Client: What is the target, and where does the binder sit?

Consultant: It is a FAS1-like dehydratase domain-containing protein from Bacillus vallismortis, possibly just one domain of it. The site is a stretch of beta strands with neighbouring helices and loops. Every structure and binding outcome we discuss is a computer prediction, not a measurement.

Client: Here is the target sequence: MKLVPGMKTAPFCIEVTREAVKRFAKCVYFHNDTEDDTIVPPTLPITFWNEVKIDWLSKFSKPVIHGKQSFFYQQPILVGKVYTCTITLKKITEKQGKRGRMLILDHELEGRQGESLHFTSSTTLIVYP

And here is the starting 73-residue minibinder: MKKLDIPAKVTVEGNRLTIDLFENEEDIDIVIEQLEEGEEALLSVAEDKNGKKYEVFITLKNGISFLYIKPLN

Predicted starting complex, target first:
């Protein structure tokens, strides 16, 4: 698949359950079962990538490396809510790295309820084609 | 848990959180060479401009690495 800025996933739904938040917190942050599991970690949207296939990433030699990640909240993510998300390839930068030609791929994940944008996440991925 | 000693920059500006890596491109090679599928590694402890500290972790799942943080204070 040829890389073109503007490539976008179909919308996909994310239900933020107490159990999903608890599982994420255990996997990446701590081993304390007594911690309040209603608190949504600010990096939770990174897990939303697992709920969709990103066609333009599947063709690269692995691994695809995370260089930068930003999270922007117009409204907080809440337990019990369902968000409609999309991921868009926004920008493609090519440069010469130590391992050869590098592509720097800037993505934006948007999370919405109806027409209301609740959060965005910008993700810069580094690939060696 | 594996520890890679890779510096990270964490920035908090209002309602925006940013995690930024790889000021040194050699650190990309460390991740490629040392982090295996399904693994998690502690990269470093980062400090924002207000003195708040974060442990920064990296995971590799399905050939894609992802960054997470845990506030320390």
């Amino acid at each position: 698949m040829k890389l073109v800025p503007g490539m976008k996933t179909a919308p996909f739904c994310i239900e933020v359950t107490r159990e999903a938040v608890k599982r994420f917190a255990k996997c990446v942050y701590f081993h304390n079962d007594t911690e309040d599991d209603t608190i949504v970690p600010p990096t939770l949207p990174i897990t939303f990538w697992n709920e969709v296939k990103i066609d333009w990433l599947s063709k690269f030699s692995k691994p695809v490396i995370h260089g930068k990640q930003s999270f922007f909240y117009q409204q907080p993510i809440l337990v019990g809510k369902v968000y409609t998300c999309t991921i868009t390839l926004k920008k493609i930068t090519e440069k010469q790295g130590k391992r050869g030609r590098m592509l720097i791929l800037d993505h934006e994940l948007e999370g919405r309820q109806g027409e209301s944008l609740h959060f965005t996440s910008s993700t810069t991925l580094i690939v060696y084609p | 848990m594996k520890k890679l000693d890779i510096p990270a920059k964490v920035t908090v500006e209002g309602n925006r959180l940013t995690i930024d890596l790889f000021e040194n491109e050699e650190d990309i090679d460390i991740v490629i060479e040392q982090l295996e599928e399904g693994e998690e590694a502690l990269l470093s402890v980062a400090e924002d401009k207000n003195g708040k500290k974060y442990e920064v972790f990296i995971t590799l799942k399905n050939g894609i690495s992802f960054l997470y943080i845990k506030p320390l204070n």

How do they meet?

Consultant: The binder's second and fifth strands form backbone hydrogen bonds along the target's segment from Val64 to Tyr73. Its first helix lies against the target's Ile65, Lys98, Arg99, Ile126 and Tyr128. Each round edits the binder and is compared with the working design, the best so far.

Client: Does changing arginine 16 to valine and leucine 17 to tyrosine outperform the starting design?

Consultant: No, it is predicted to underperform, so the start stays. Both second-strand positions keep their target partners: Phe72 for Val16, and Pro42 and Phe71 for Tyr17. The binder's Asn15 loses side-on contact with Phe72, but the contacts don't reveal which edit is responsible.

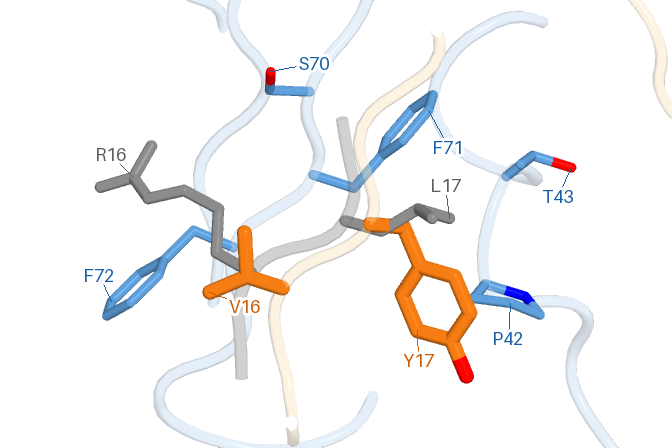
Arginine 16 to valine and leucine 17 to tyrosine by the target's Pro42, Phe71 and Phe72, with old side chains gray, new ones orange and target residues blue. Throughout, dashed lines are the polar contacts of just the one model drawn; the description keeps to bonds found in a majority of the models.

Client: Assume arginine 16 to histidine alone. Is binding predicted to drop?

Consultant: No, it is predicted to stay level, and Arg16 remains. Histidine also rests against the target's Phe72, suggesting that either flat group suits that ring. The binder's Thr18 loses its hydrogen bond to the target's Ser70 at no evident cost.

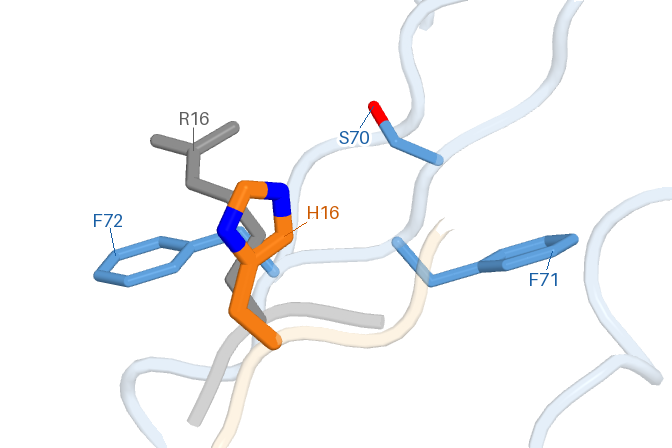
Arginine 16 to histidine beside the target's Ser70, Phe71 and Phe72.

Client: Is the interaction likely to be reinforced by tyrosine 68 to tryptophan with lysine 70 to alanine?

Consultant: No, it is likely left as is, so neither is kept. On the fifth strand, the larger Trp68 retains the target's Val28 and adds Ile46, while position 70 trades the target's Tyr29 for Val28. Gains and losses may cancel.

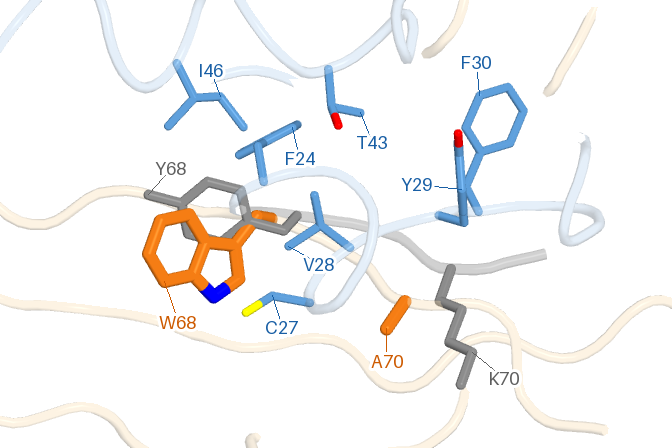
Tyrosine 68 to tryptophan and lysine 70 to alanine near the target's Val28, Tyr29 and Ile46.

Client: Does the variant with phenylalanine 22 to leucine and phenylalanine 66 to leucine bind better?

Consultant: No, it is predicted to bind worse, and we discard it. Leu22, in the loop before the first helix, gives up the target's Ile65, keeps Gly67, and reaches Lys68 and Thr124. On the fifth strand, Leu66 loses the target's Ile46 and only grazes His66. Either lost hydrophobic contact could matter.

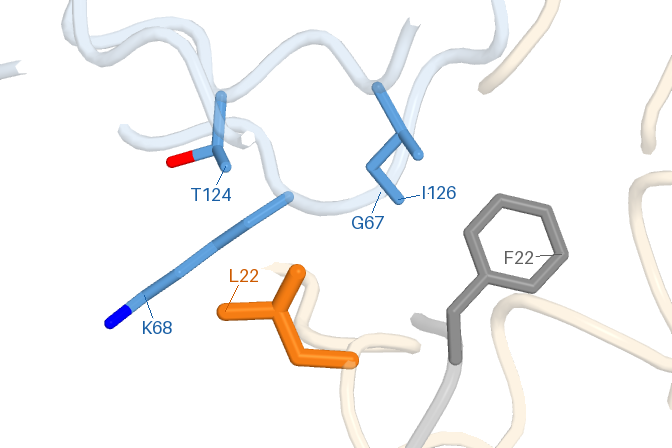
Phenylalanine 22 to leucine near the target's Gly67, Lys68 and Thr124, with the old binder overlaid on the new pose.

Client: Suppose we make isoleucine 19 to alanine and phenylalanine 22 to glutamate. Does predicted binding fall?

Consultant: Yes, it is predicted to fall, so both are dropped. Ala19 preserves the second strand's backbone bond to the target's Gln69. Glu22, however, loses the target's Ile65 and hardly reaches Gly67. A charge probably suits that nonpolar patch poorly, though shrinking residue 19 could also contribute.

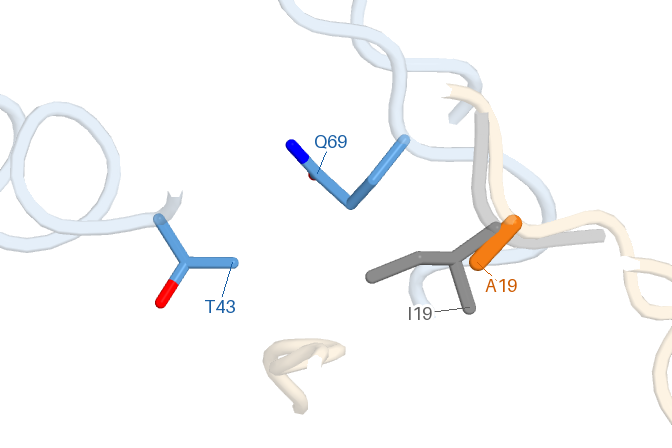
Isoleucine 19 to alanine near the target's Thr43 and Gln69.

Client: Would leucine 21 to isoleucine with isoleucine 69 to leucine strengthen the interaction?

Consultant: Yes, it is likely reinforced, and this becomes the working design. Loop residue Ile21 keeps its backbone bond to the target's Gly67 and now nestles against it too. On the fifth strand, Leu69 settles onto the target's Thr43, which isoleucine only brushed. Moving a branch point may improve the fit, though neither edit can take sole credit.

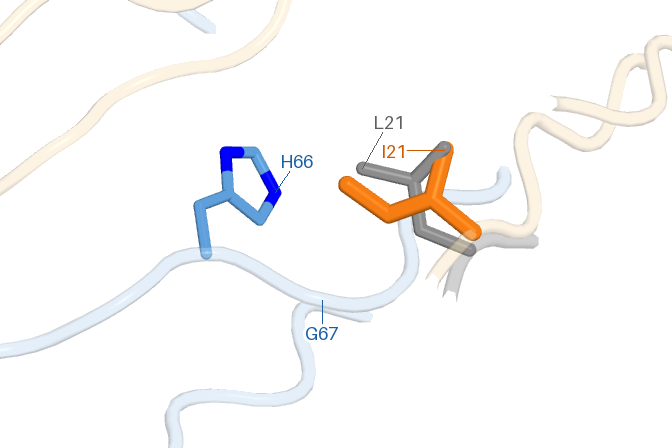
Leucine 21 to isoleucine beside the target's His66 and Gly67.

Client: Do phenylalanine 22 to methionine and glutamate 25 to aspartate outperform that design?

Consultant: Yes, they are predicted to outperform it, and both carry forward. Met22 leaves the target's Ile65 but spans Gly67, Ile104, Thr124 and Ile126, as a flexible, nonpolar chain can. In the first helix, Asp25 forms a salt bridge with the target's Lys95, which glutamate scarcely met. Either or both may help.

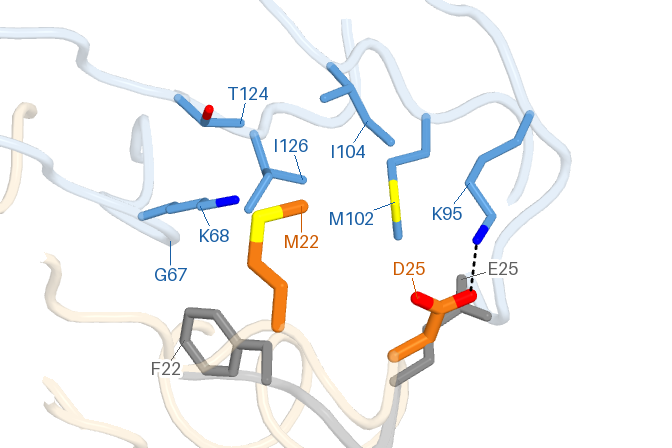
Phenylalanine 22 to methionine and glutamate 25 to aspartate among the target's Gly67, Lys95, Ile104, Thr124 and Ile126.

Client: Assume aspartate 25 to glutamate with leucine 69 to glutamate. Is binding predicted to weaken?

Consultant: Yes, it is predicted to weaken, so the working design stands. Glu25 retains the bridge to the target's Lys95 and adds Met102. Glu69, like the leucine in this design, only skims the target's Val28, and it also brushes Thr43. A charge beside those residues may be the cost, but the contacts don't settle it.

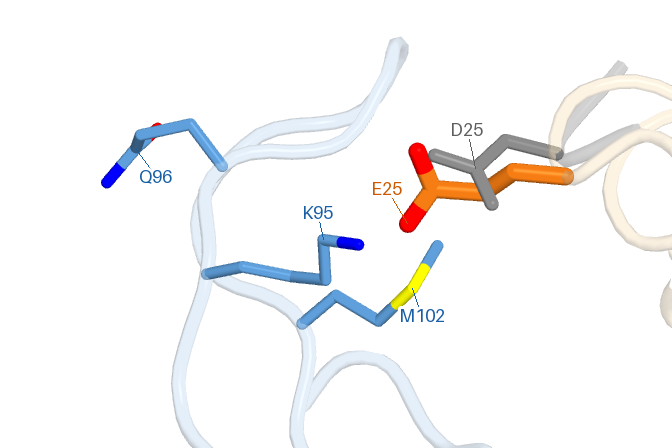
Aspartate 25 to glutamate near the target's Lys95 and Met102.

Client: Is the interaction likely to be reinforced by valine 31 to phenylalanine?

Consultant: No, it is likely undermined, and severely, so Val31 stays. This first-helix valine touches the target's Ile65, whereas phenylalanine finds no lasting partner. The binder's Ile28 also loses Ile65, and its Asp29 loses a salt bridge to the target's Arg99. The ring probably doesn't fit and shifts the helix.

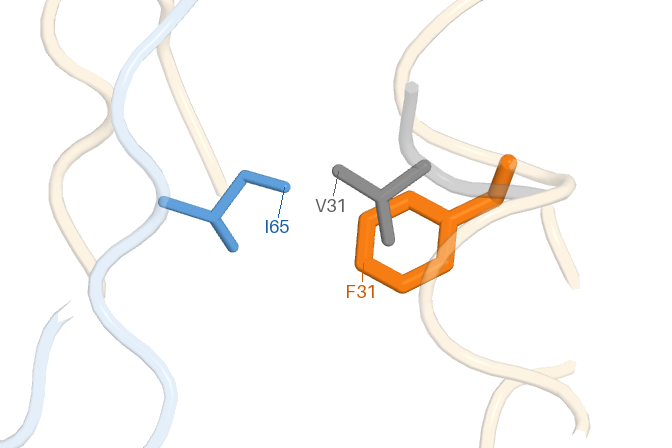
Valine 31 to phenylalanine near the target's Ile65.

Client: Does methionine 1 to leucine with aspartate 20 to threonine beat the working design?

Consultant: No, it is predicted to underperform by a wide margin, and neither is kept. Residue 1 has no stable target contact either way. On the second strand, Asp20 lies against the target's Lys68, while threonine makes only glancing contact. Losing a negative charge beside that lysine is the likelier cause.

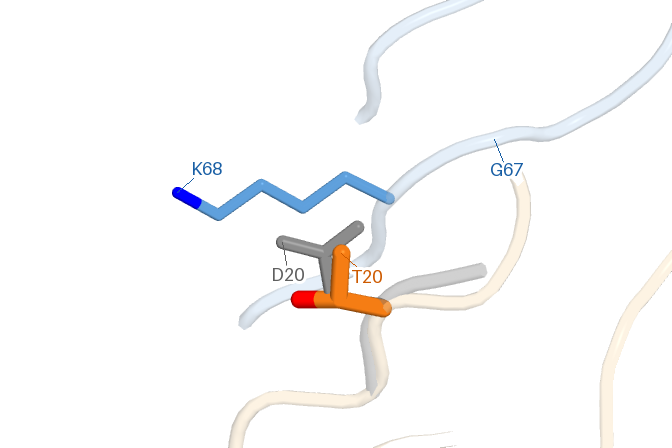
Aspartate 20 to threonine beside the target's Gly67 and Lys68.

Client: With isoleucine 32 to valine and glutamate 33 to asparagine, is binding expected to drop?

Consultant: Yes, it is expected to drop sharply, so both are discarded. In the first helix, the shorter Val32 exchanges the target's Ile65 and Tyr128 for Pro63. Neutral Asn33 loses glutamate's salt bridge to the target's Arg99. The helix thus gives up both hydrophobic and charged contacts, and their shares can't be separated.

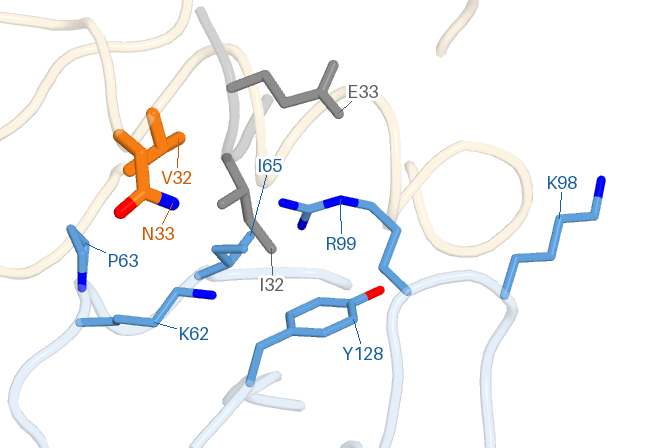
Isoleucine 32 to valine and glutamate 33 to asparagine near the target's Pro63, Ile65, Arg99 and Tyr128.

Client: Are leucine 17 to tryptophan and isoleucine 64 to proline likely to strengthen the interaction?

Consultant: No, it is likely unchanged, and so is the working design. Trp17 keeps the target's Pro42 and the backbone bond to Phe71, but leans on Tyr73 instead of Phe71. Pro64, on the fifth strand, picks up the target's Leu125, while the binder's Gly63 loses its backbone bond to the target's Val64. These trades may balance.

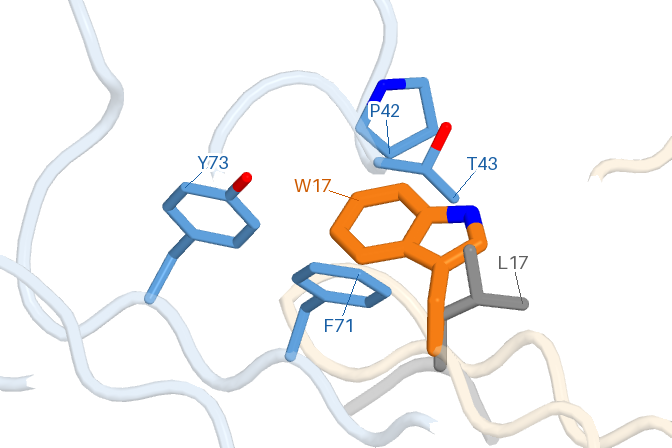
Leucine 17 to tryptophan among the target's Pro42, Phe71 and Tyr73.

Client: Does the phenylalanine 66 to arginine variant outperform the working design?

Consultant: Yes, it is predicted to, and Arg66 is carried forward. This fifth-strand side chain moves from the target's Ile46 to Trp49. Arginine's flat, positive tip can lie favorably against an aromatic ring, a plausible reason for a gain that belongs to this edit alone.

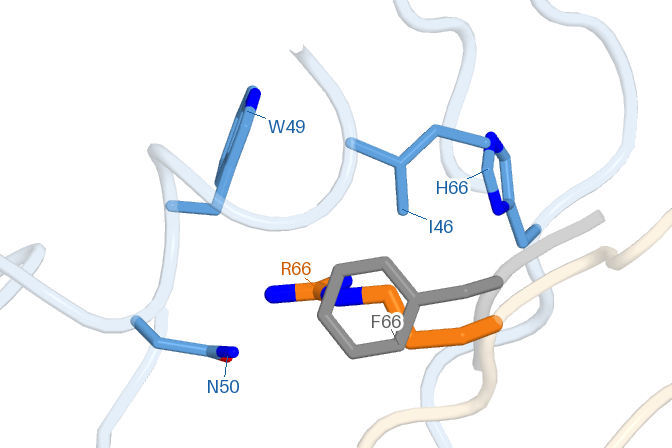
Phenylalanine 66 to arginine near the target's Ile46 and Trp49.

Client: Assume arginine 16 to leucine and aspartate 20 to leucine. Does predicted binding decline?

Consultant: Yes, it is predicted to decline steeply, so neither stays. The leucines still touch the target's Phe72 and Lys68, respectively, but the binder's Met22 slips off the target's Ile104, Thr124 and Ile126. As with threonine, position 20 loses its charge, which again points to aspartate without isolating it.

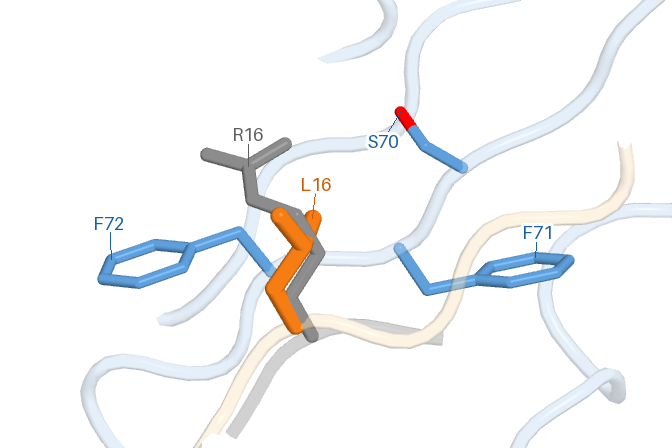
Arginine 16 to leucine beside the target's Ser70, Phe71 and Phe72.

Client: Would arginine 66 to phenylalanine with leucine 67 to alanine reinforce the interaction?

Consultant: No, it is likely undermined badly, and both are set aside. Phe66 touches the target's Ile46 and Trp49, so merely reaching that tryptophan seems insufficient. Ala67 loses leucine's close contact and backbone hydrogen bond with the target's His66. The loss exceeds the earlier gain from arginine, suggesting that alanine adds its own cost.

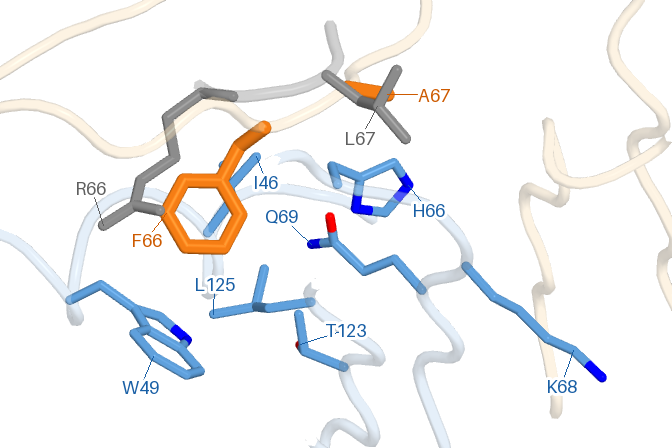
Arginine 66 to phenylalanine and leucine 67 to alanine near the target's Ile46, Trp49 and His66.

Client: Do aspartate 29 to leucine and glycine 63 to methionine improve on the working design?

Consultant: No, they are predicted to underperform, and aren't kept. In the first helix, Leu29 gains the target's Ile65 and Arg99 but loses Lys98 and the hydrogen bond to Tyr128. Loop residue Met63 adds the target's Lys62 and Pro63. The new contacts may not repay the lost polar pairing or glycine's flexibility.

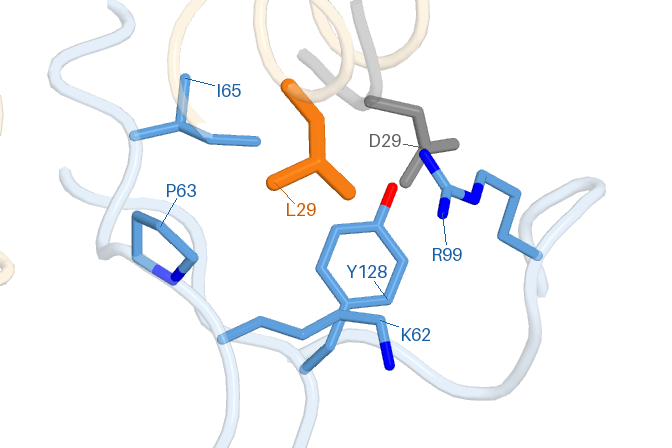
Aspartate 29 to leucine near the target's Ile65, Arg99 and Tyr128, with the old binder overlaid on the new pose.

Client: Which design is best overall?

Consultant: The one carrying leucine 21 to isoleucine, phenylalanine 22 to methionine, glutamate 25 to aspartate, phenylalanine 66 to arginine and isoleucine 69 to leucine. It is predicted to bind far better than the start, with a confidently modelled interface. Its sequence is: MKKLDIPAKVTVEGNRLTIDIMENDEDIDIVIEQLEEGEEALLSVAEDKNGKKYEVFITLKNGISRLYLKPLN

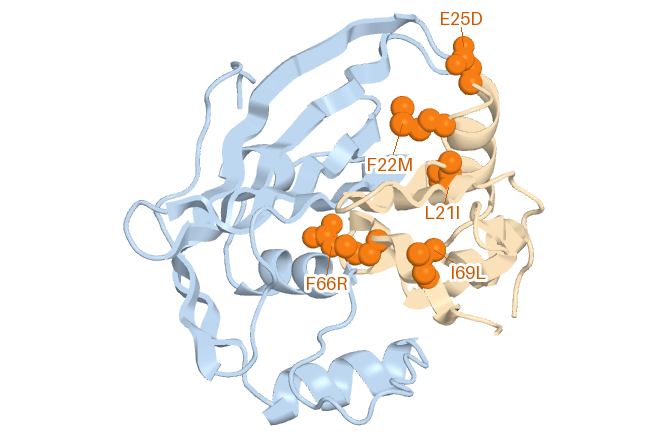
The final complex, with the target pale blue, the binder pale orange and side chains that differ from the start as orange spheres.

Client: So what does this target want from a binder?

Consultant: The predictions favor backbone pairing along the target's Val64 to Tyr73, supported by well-fitted nonpolar side chains. On the binder, that means Ile21 at the target's Gly67, Met22 across Ile104, Thr124 and Ile126, and Leu67 at His66, with Ile28, Val31 and Ile32 around the target's Ile65.

They also favor acidic binder residues facing the target's positive charges: Asp20 by Lys68, Asp25 by Lys95, and Asp29 and Glu33 by Lys98 or Arg99. Arginine is preferred at binder position 66, against the target's Trp49.

The clearest thing to avoid is a bulky ring at binder position 31. On the less certain evidence of paired edits, the predictions also disfavor neutralizing positions 20, 29 or 33, shortening 32 or 67, and placing glutamate at 22 or 69.